Student: The target is a lipocalin-like domain-containing protein from Cytophagales: MKTTLRLRFVWFALLLSTTLFTACKKENVDPVAPADLADRVAGTYKYAELSANGQTLPADETNLKGTITVSRQTATTVRMVFAISLKNGNPFLDDTFDDVEVSETGDEILYQVDGQTFARGKGNAISINGRDSANKAFTLTAKK

The starting design is a 73-residue minibinder: DPLPPDEISIAELILRRLIRRGGASPEELEDIYIRFALNLYRAPYRRSNISADDVADIIREARATLAELLANQ

Here is the predicted structure of the unmutated complex.
Amino acid sequence: MKTTLRLRFVWFALLLSTTLFTACKKENVDPVAPADLADRVAGTYKYAELSANGQTLPADETNLKGTITVSRQTATTVRMVFAISLKNGNPFLDDTFDDVEVSETGDEILYQVDGQTFARGKGNAISINGRDSANKAFTLTAKK
Amino acid sequence: DPLPPDEISIAELILRRLIRRGGASPEELEDIYIRFALNLYRAPYRRSNISADDVADIIREARATLAELLANQ
């Protein structure tokens, strides 16, 4: 005999809706702590577009492919793994950054090292600051 | 145009880490930066072919940029 209990801790007075049809006693979920900023930004972001010189190219119109993987270290710091290569397999951005500081300013998430911003998050996207050989700005964007 | 003082490019961030770690030769730093610049130039499909003159220009500009970064350490 199965007792179906489901607890919802999002704002409503009906605690009797604790039912999870897959749930047993393990589905009695305590209130979840609010996600910290590092938890919110964590994930695998797929390279999506390149912007330079007033042009924006989708990833499939470029010679680049890969991912940026963000994982939580603390409430306000993340590890970032860049695995972006040319389509022929040669590496382009193949590096790991620990202790990247994350902070929220307006509708953006800033990714900082030594107080300097090298990437910005907005929605489900992250955009990386870059420079080409002529010292001109470019932006590489990835989405989760 | 230079980045604002509170911003840093990812290429500069990588080079700064290598310089702080120590042991990187000037040639190794130059090679990393030049490879990044050439690969970025080739990233759009329309630029996948690059002339010898363009390569020389990219190398010259990359060297100048690297010299500025090292001077500001």
């Amino acid at each position: 005999m199965k007792t179906t209990l489901r607890l919802r801790f999002v704002w409503f007075a009906l605690l009797l809706s604790t039912t999870l049809f897959t749930a047993c006693k393990k589905e009695n979920v305590d209130p979840v702590a609010p996600a910290d900023l590092a938890d919110r930004v964590a994930g695998t972001y797929k390279y999506a577009e390149l912007s330079a010189n007033g042009q924006t190219l989708p990833a499939d119109e470029t010679n680049l492919k890969g991912t940026i993987t963000v994982s939580r270290q603390t409430a306000t710091t993340v590890r970032m793994v860049f695995a972006i290569s040319l389509k022929n397999g040669n590496p382009f951005l193949d590096d790991t950054f620990d202790d990247v500081e994350v902070s929220e300013t307006g509708d953006e998430i800033l990714y900082q090292v030594d107080g300097q911003t090298f990437a910005r998050g907005k929605g489900n996207a992250i955009s990386i600051n870059g420079r080409d050989s002529a010292n001109k700005a470019f932006t590489l964007t990835a989405k989760k | 145009d230079p980045l604002p003082p509170d911003e840093i490019s990812i290429a500069e961030l990588i080079l700064r880490r290598l310089i702080r770690r120590g042991g990187a030769s000037p040639e190794e730093l130059e090679d990393i930066y030049i490879r990044f610049a050439l690969n970025l130039y080739r990233a759009p499909y329309r630029r996948s072919n690059i002339s010898a003159d363009d390569v020389a220009d990219i190398i010259r500009e990359a060297r100048a940029t690297l010299a500025e970064l090292l001077a500001n350490q």

Where do they meet?

Tutor: Mostly along the target's strands. The binder's first helix rests against target F97, V113 and F118, its second against F92, L93 and F138, and its loops pair with the target backbone. All structures and binding effects here are computed, not measured. Each variant carries mutations in the binder and is compared with the parent, the best design so far.

Student: Binder P44, in a loop, rests on target L50. Would you agree that P44H binds better?

Tutor: No, the prediction is about equal, so the parent stays. Histidine only grazes target L50 and L57, suggesting that proline's snug contact is dispensable.

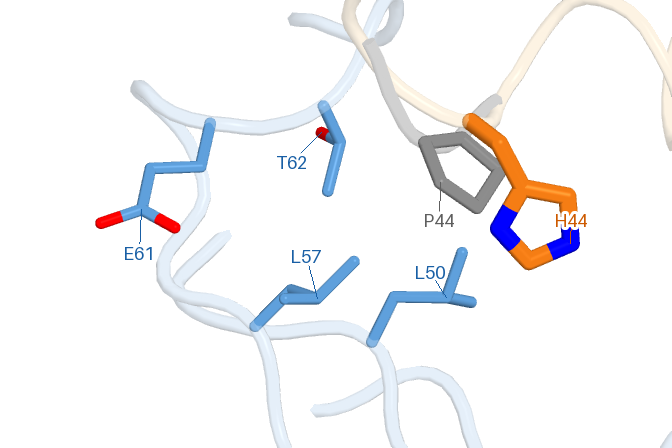
P44H near target L50, L57, E61 and T62, with the old side chain gray, the new one orange and target residues blue. In every panel, a dashed line is a polar contact in that particular model; the text goes by what most predictions agree on, which may be fewer bonds.

Student: A37, in the binder's second helix, touches target S133. Is A37Q tolerated without loss of affinity?

Tutor: No, predicted affinity drops. Glutamine merely brushes target R131, D132 and S133, and binder R42 and A43 lose their hydrogen bonds to target N63. The longer side chain may nudge the helix out of place.

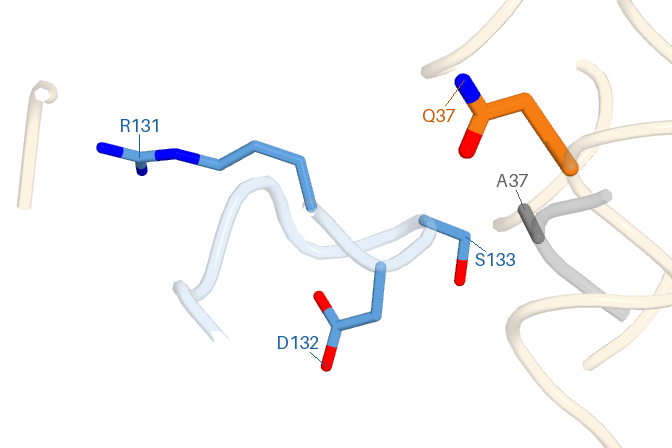
A37Q with target R131, D132 and S133.

Student: L13, in the binder's first helix, packs against target F97, V113 and F118. Is L13M a stronger binder?

Tutor: No, it is predicted to be weaker. Methionine reaches the same residues, though binder F36 loses target F138 and binder E61 loses target A134. Perhaps a flexible chain fits less firmly than branched leucine.

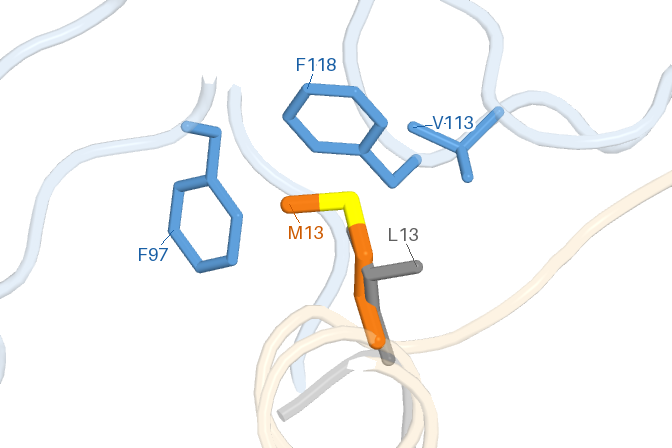
L13M with target F97, V113 and F118.

Student: Binder A43 ends the second helix, pairing backbones with target N63 and touching target L64. What does A43G do to affinity?

Tutor: It lowers it in the model. Glycine scarcely meets target N63 and L86, and the hydrogen bonds from binder positions 42 and 43 disappear. Removing the methyl group probably loosens the backbone, and new contacts from the following loop don't compensate.

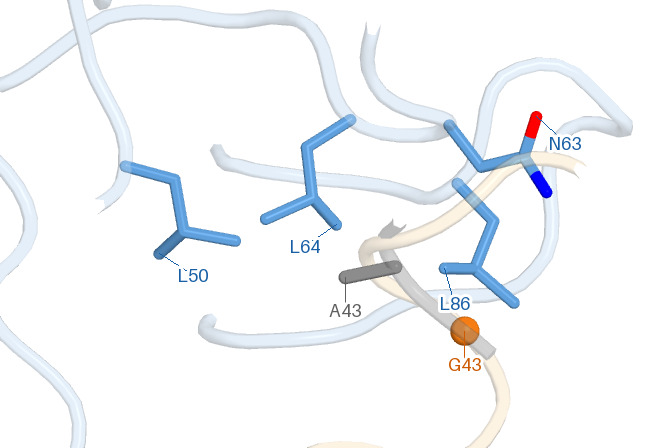
A43G with target L50, N63, L64 and L86.

Student: Binder D1 has a backbone hydrogen bond with target R131. Does binding rise after D1A?

Tutor: No, predicted binding stays flat, and the parent is unchanged. Alanine just skims target R131 and N135. Chain ends are often mobile, so the lost bond may be worth little.

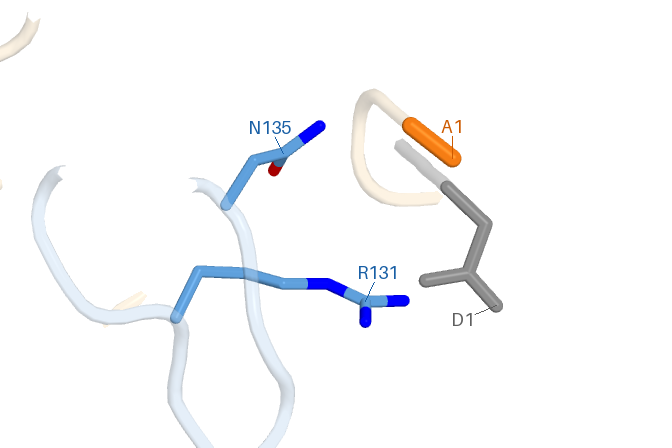
D1A near target R131 and N135.

Student: Back to binder L13, against target F97, V113 and F118. Suppose I claim L13Y is a better binder.

Tutor: I disagree: it is predicted to be far worse. No reliable bound arrangement emerges, so there are no contacts to interpret. Tyrosine's ring and hydroxyl may be too bulky and polar for this patch.

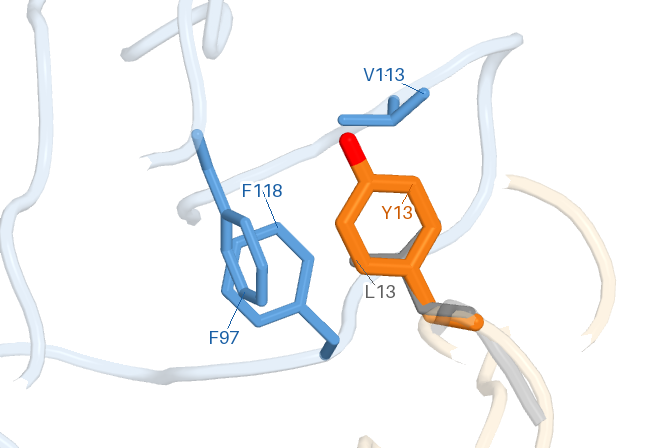
L13Y with target F97, V113 and F118.

Student: Next, L13M comes with E61D. Besides leucine's hydrophobic contacts, that involves the binder's E61, in the third helix, which touches target S133 and A134. Is the pair tolerated?

Tutor: Yes, with predicted affinity about unchanged, so the parent stays. Methionine keeps leucine's partners, while aspartate touches only target S133. Since L13M alone fares worse, E61D may offset it, but the contacts don't show how.

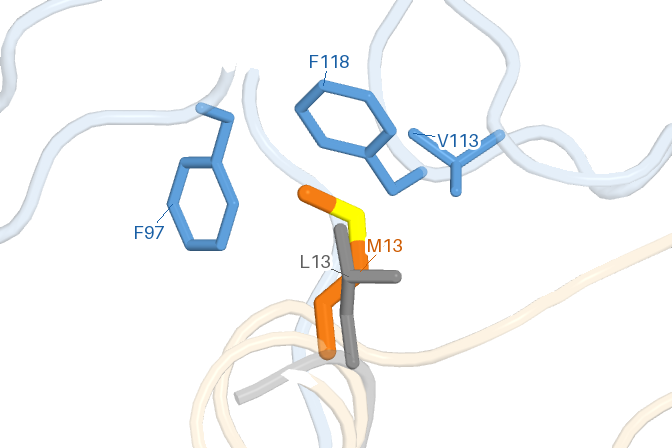
The pair's L13M mutation with target F97, V113 and F118.

Student: R17, in the binder's first helix, forms a salt bridge with target D95, hydrogen-bonds to the T96 backbone and packs on F97. Is R17K stronger?

Tutor: Yes, it is predicted to be stronger, and it becomes the parent. Lysine keeps all those interactions, offering a positive tip for the acid and a hydrocarbon stem for the ring. Its smaller head may fit more easily, though the contacts alone don't explain the gain.

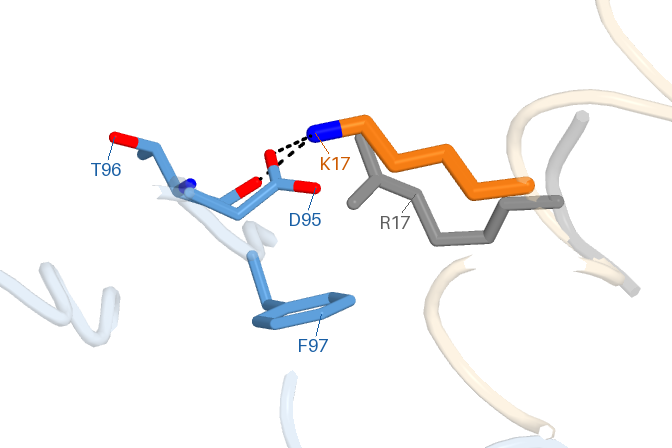
R17K with target D95, T96 and F97.

Student: Further along that helix, binder R20 makes a salt bridge with target D114. What does R20P do to affinity?

Tutor: It lowers it sharply in the prediction. Proline makes no lasting target contact, and the bridge this parent has from binder R16 to D114 goes too. Proline lacks both the charge and a backbone NH, so it probably also distorts the helix.

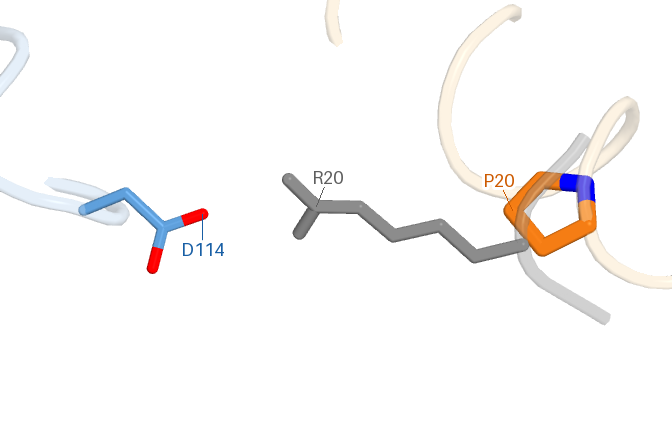
R20P with target D114.

Student: Now D1S and L69I come together. Binder D1 has that backbone bond with target R131, while L69, in the third helix, has no consistent target contact. Does binding rise?

Tutor: Yes, predicted binding rises, and both mutations join R17K in the parent. Serine lightly touches target N135, and isoleucine stays off the interface. Binder E61 gains a hydrogen bond to target S133, and binder P44 shifts from target L50 to L57. The binder may settle differently, but neither mutation can be credited alone.

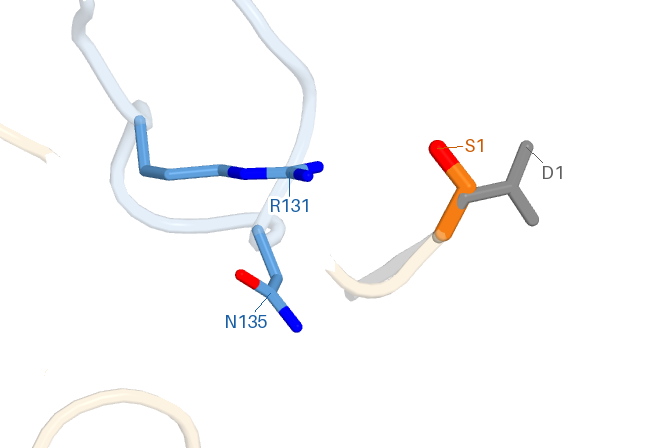
The pair's D1S mutation near target R131 and N135.

Student: In this parent, binder A43 still holds target N63 and L64. Agree or disagree: A43G binds better here?

Tutor: Disagree; it is predicted to bind far worse. Glycine hardly touches target N63, and binder R42 again loses its bond there. Seeing this in both backgrounds supports the idea that alanine steadies the backbone pairing.

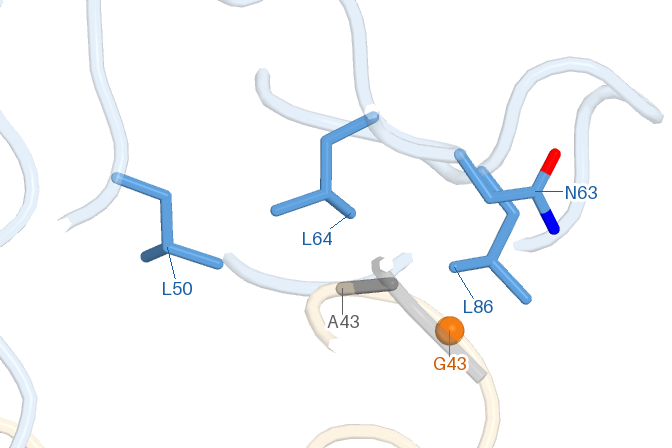
A43G with target L50, N63, L64 and L86.

Student: Is a larger residue, A43I, tolerated at that spot beside target N63 and L64?

Tutor: No, much of the predicted affinity is lost. Isoleucine reaches target L50, L64 and F92, but its backbone no longer pairs with N63, and binder F36 and N39 lose target F138 and L86, respectively. The extra bulk probably props the helix away.

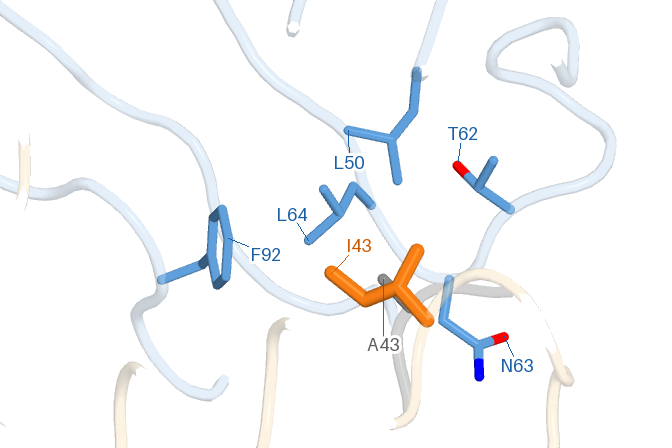
A43I with target L50, T62, N63, L64 and F92.

Student: Binder R46, in the following loop, has no persistent target contact. Is R46I a stronger binder?

Tutor: No, it is computed to be much weaker. Isoleucine packs against target N63, and binder Y45 trades its backbone pairing with the target's E61 for a bond to N63. The new contact may pull the loop out of register.

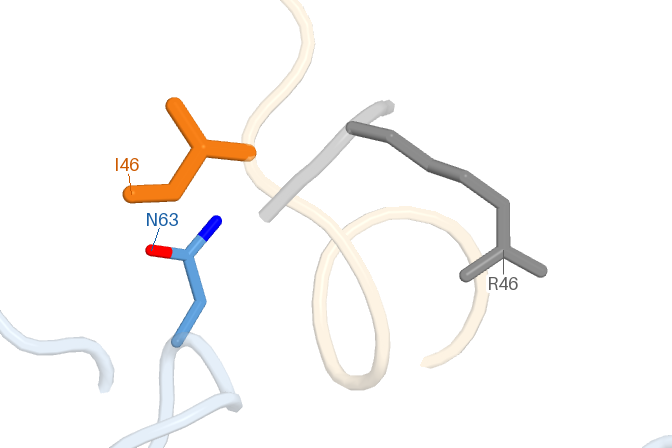
R46I with target N63, the old binder laid onto the new pose.

Student: Binder K17 engages target D95, T96 and F97, and binder L40, in the second helix, packs on target F92, D132 and F138. What do K17T and L40H together do to affinity?

Tutor: They lower it greatly in the prediction, leaving no trustworthy pose. Threonine lacks lysine's charge and reach, and histidine brings polarity to a largely aromatic patch. Either or both could be responsible.

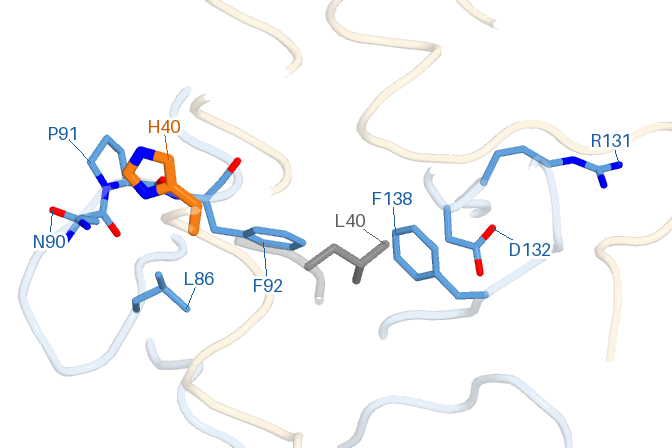
The pair's L40H mutation near target F92, D132 and F138, with the variant laid onto the earlier design's pose.

Student: Returning to binder A43, with its backbone bond to target N63 and contact with L64, does binding rise after A43P?

Tutor: No, predicted binding falls steeply. Proline only brushes target N63, and binder R42 loses its bond too. Proline's ring restricts the backbone and removes its NH, which likely spoils the pairing. Every replacement tried here gives up that interaction.

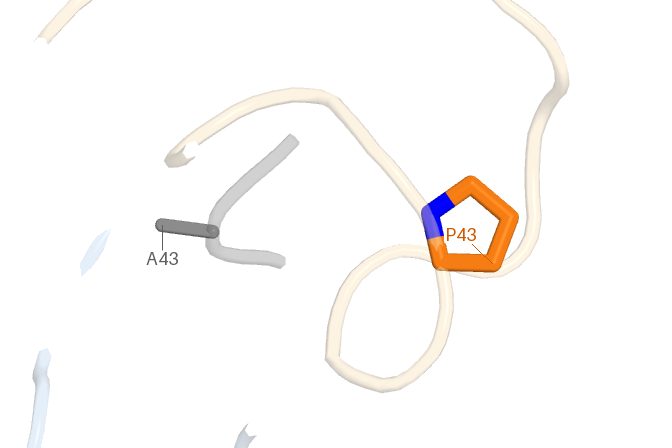
A43P, with the old binder laid onto the new pose and no target residue close enough to draw.

Student: Binder L40 sits against target F92, D132 and F138. My claim is that L40F binds better. Do you agree?

Tutor: No, the model has it binding far worse. Phenylalanine keeps those partners and adds target R131, but binder F36 loses target F92 and F138, and binder N39 loses target L86. The larger ring seems to displace its neighbors.

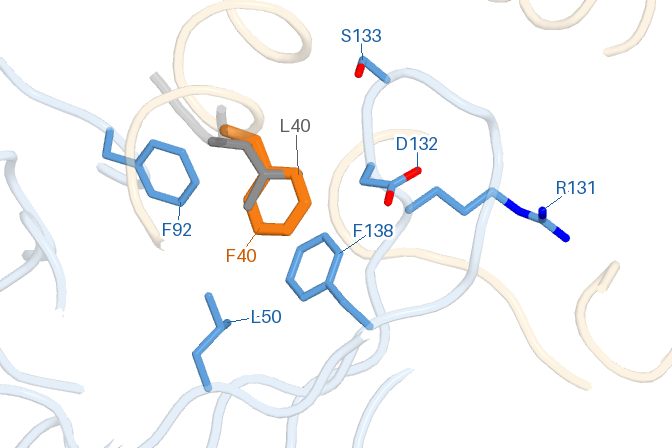
L40F with target F92, R131, D132 and F138.

Student: E68, in the binder's third helix, only grazes target N135. Is E68P tolerated?

Tutor: No, the predicted loss is large. Proline has no stable target contact, and binder E61 and T65 lose their hydrogen bonds to target S133. It probably disrupts the helix that positions them.

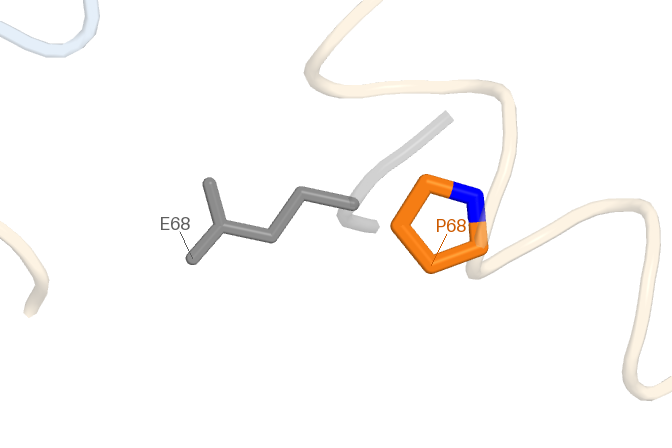
E68P, with the old binder laid onto the new pose and no target residue near enough to show.

Student: Binder L13 packs on target F97, V113 and F118, and binder R42 has a backbone bond with target N63. Is the variant with L13M and R42G stronger?

Tutor: No, it is predicted to be far weaker. Methionine keeps leucine's partners, while glycine loses hold of the target. Glycine may fray the second helix, but L13M alone hurts in an earlier parent, so their shares are unclear.

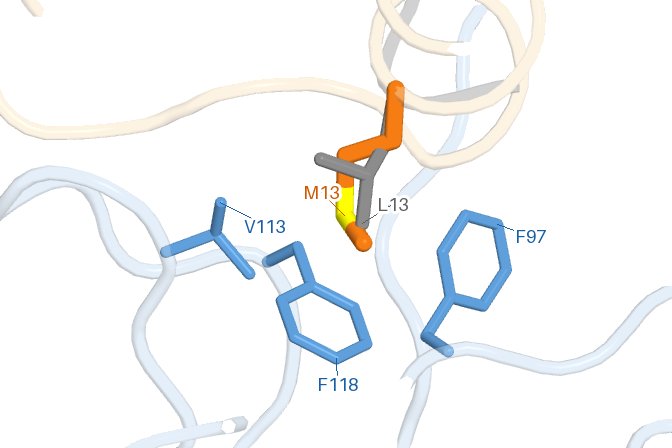
The pair's L13M mutation with target F97, V113 and F118.

Student: Which design is best overall?

Tutor: The one carrying D1S, R17K and L69I, which is predicted to bind far better than the start, with a confidently modelled interface: SPLPPDEISIAELILRKLIRRGGASPEELEDIYIRFALNLYRAPYRRSNISADDVADIIREARATLAEILANQ

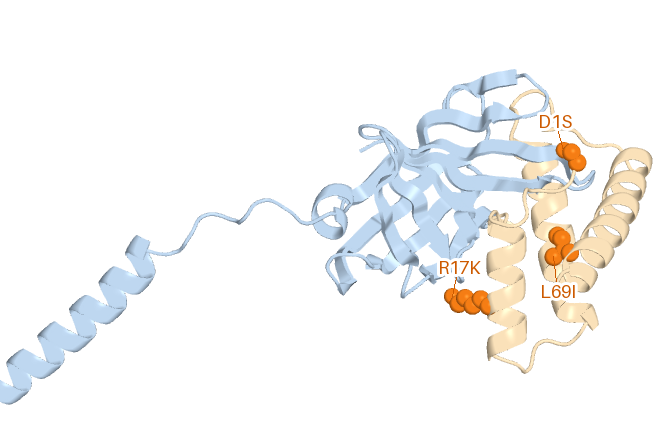
The final complex, with the target pale blue, the binder pale orange and side chains that differ from the start as orange spheres.

Student: So what does this target want from a binder?

Tutor: The predictions favor well-fitted hydrophobic side chains on its aromatic patches: leucine at binder 13 against target F97 and F118, and leucine at 40 against target F92 and F138. Binder I10 and F36 pack alongside them, though neither is varied here. The target's acidic D95 and D114 suit positive partners, with lysine preferred to arginine at binder 17 and arginines at 16 and 20.

They also favor preserving the backbone pairing of binder 42 to 45 with target N63 and E61, with alanine at 43, while positions 1 and 44 look more forgiving. They argue against aromatic rings at binder 13 or 40, extra bulk at 37 or 43, isoleucine at 46, and proline or glycine at the helical positions tried, even when a new contact forms.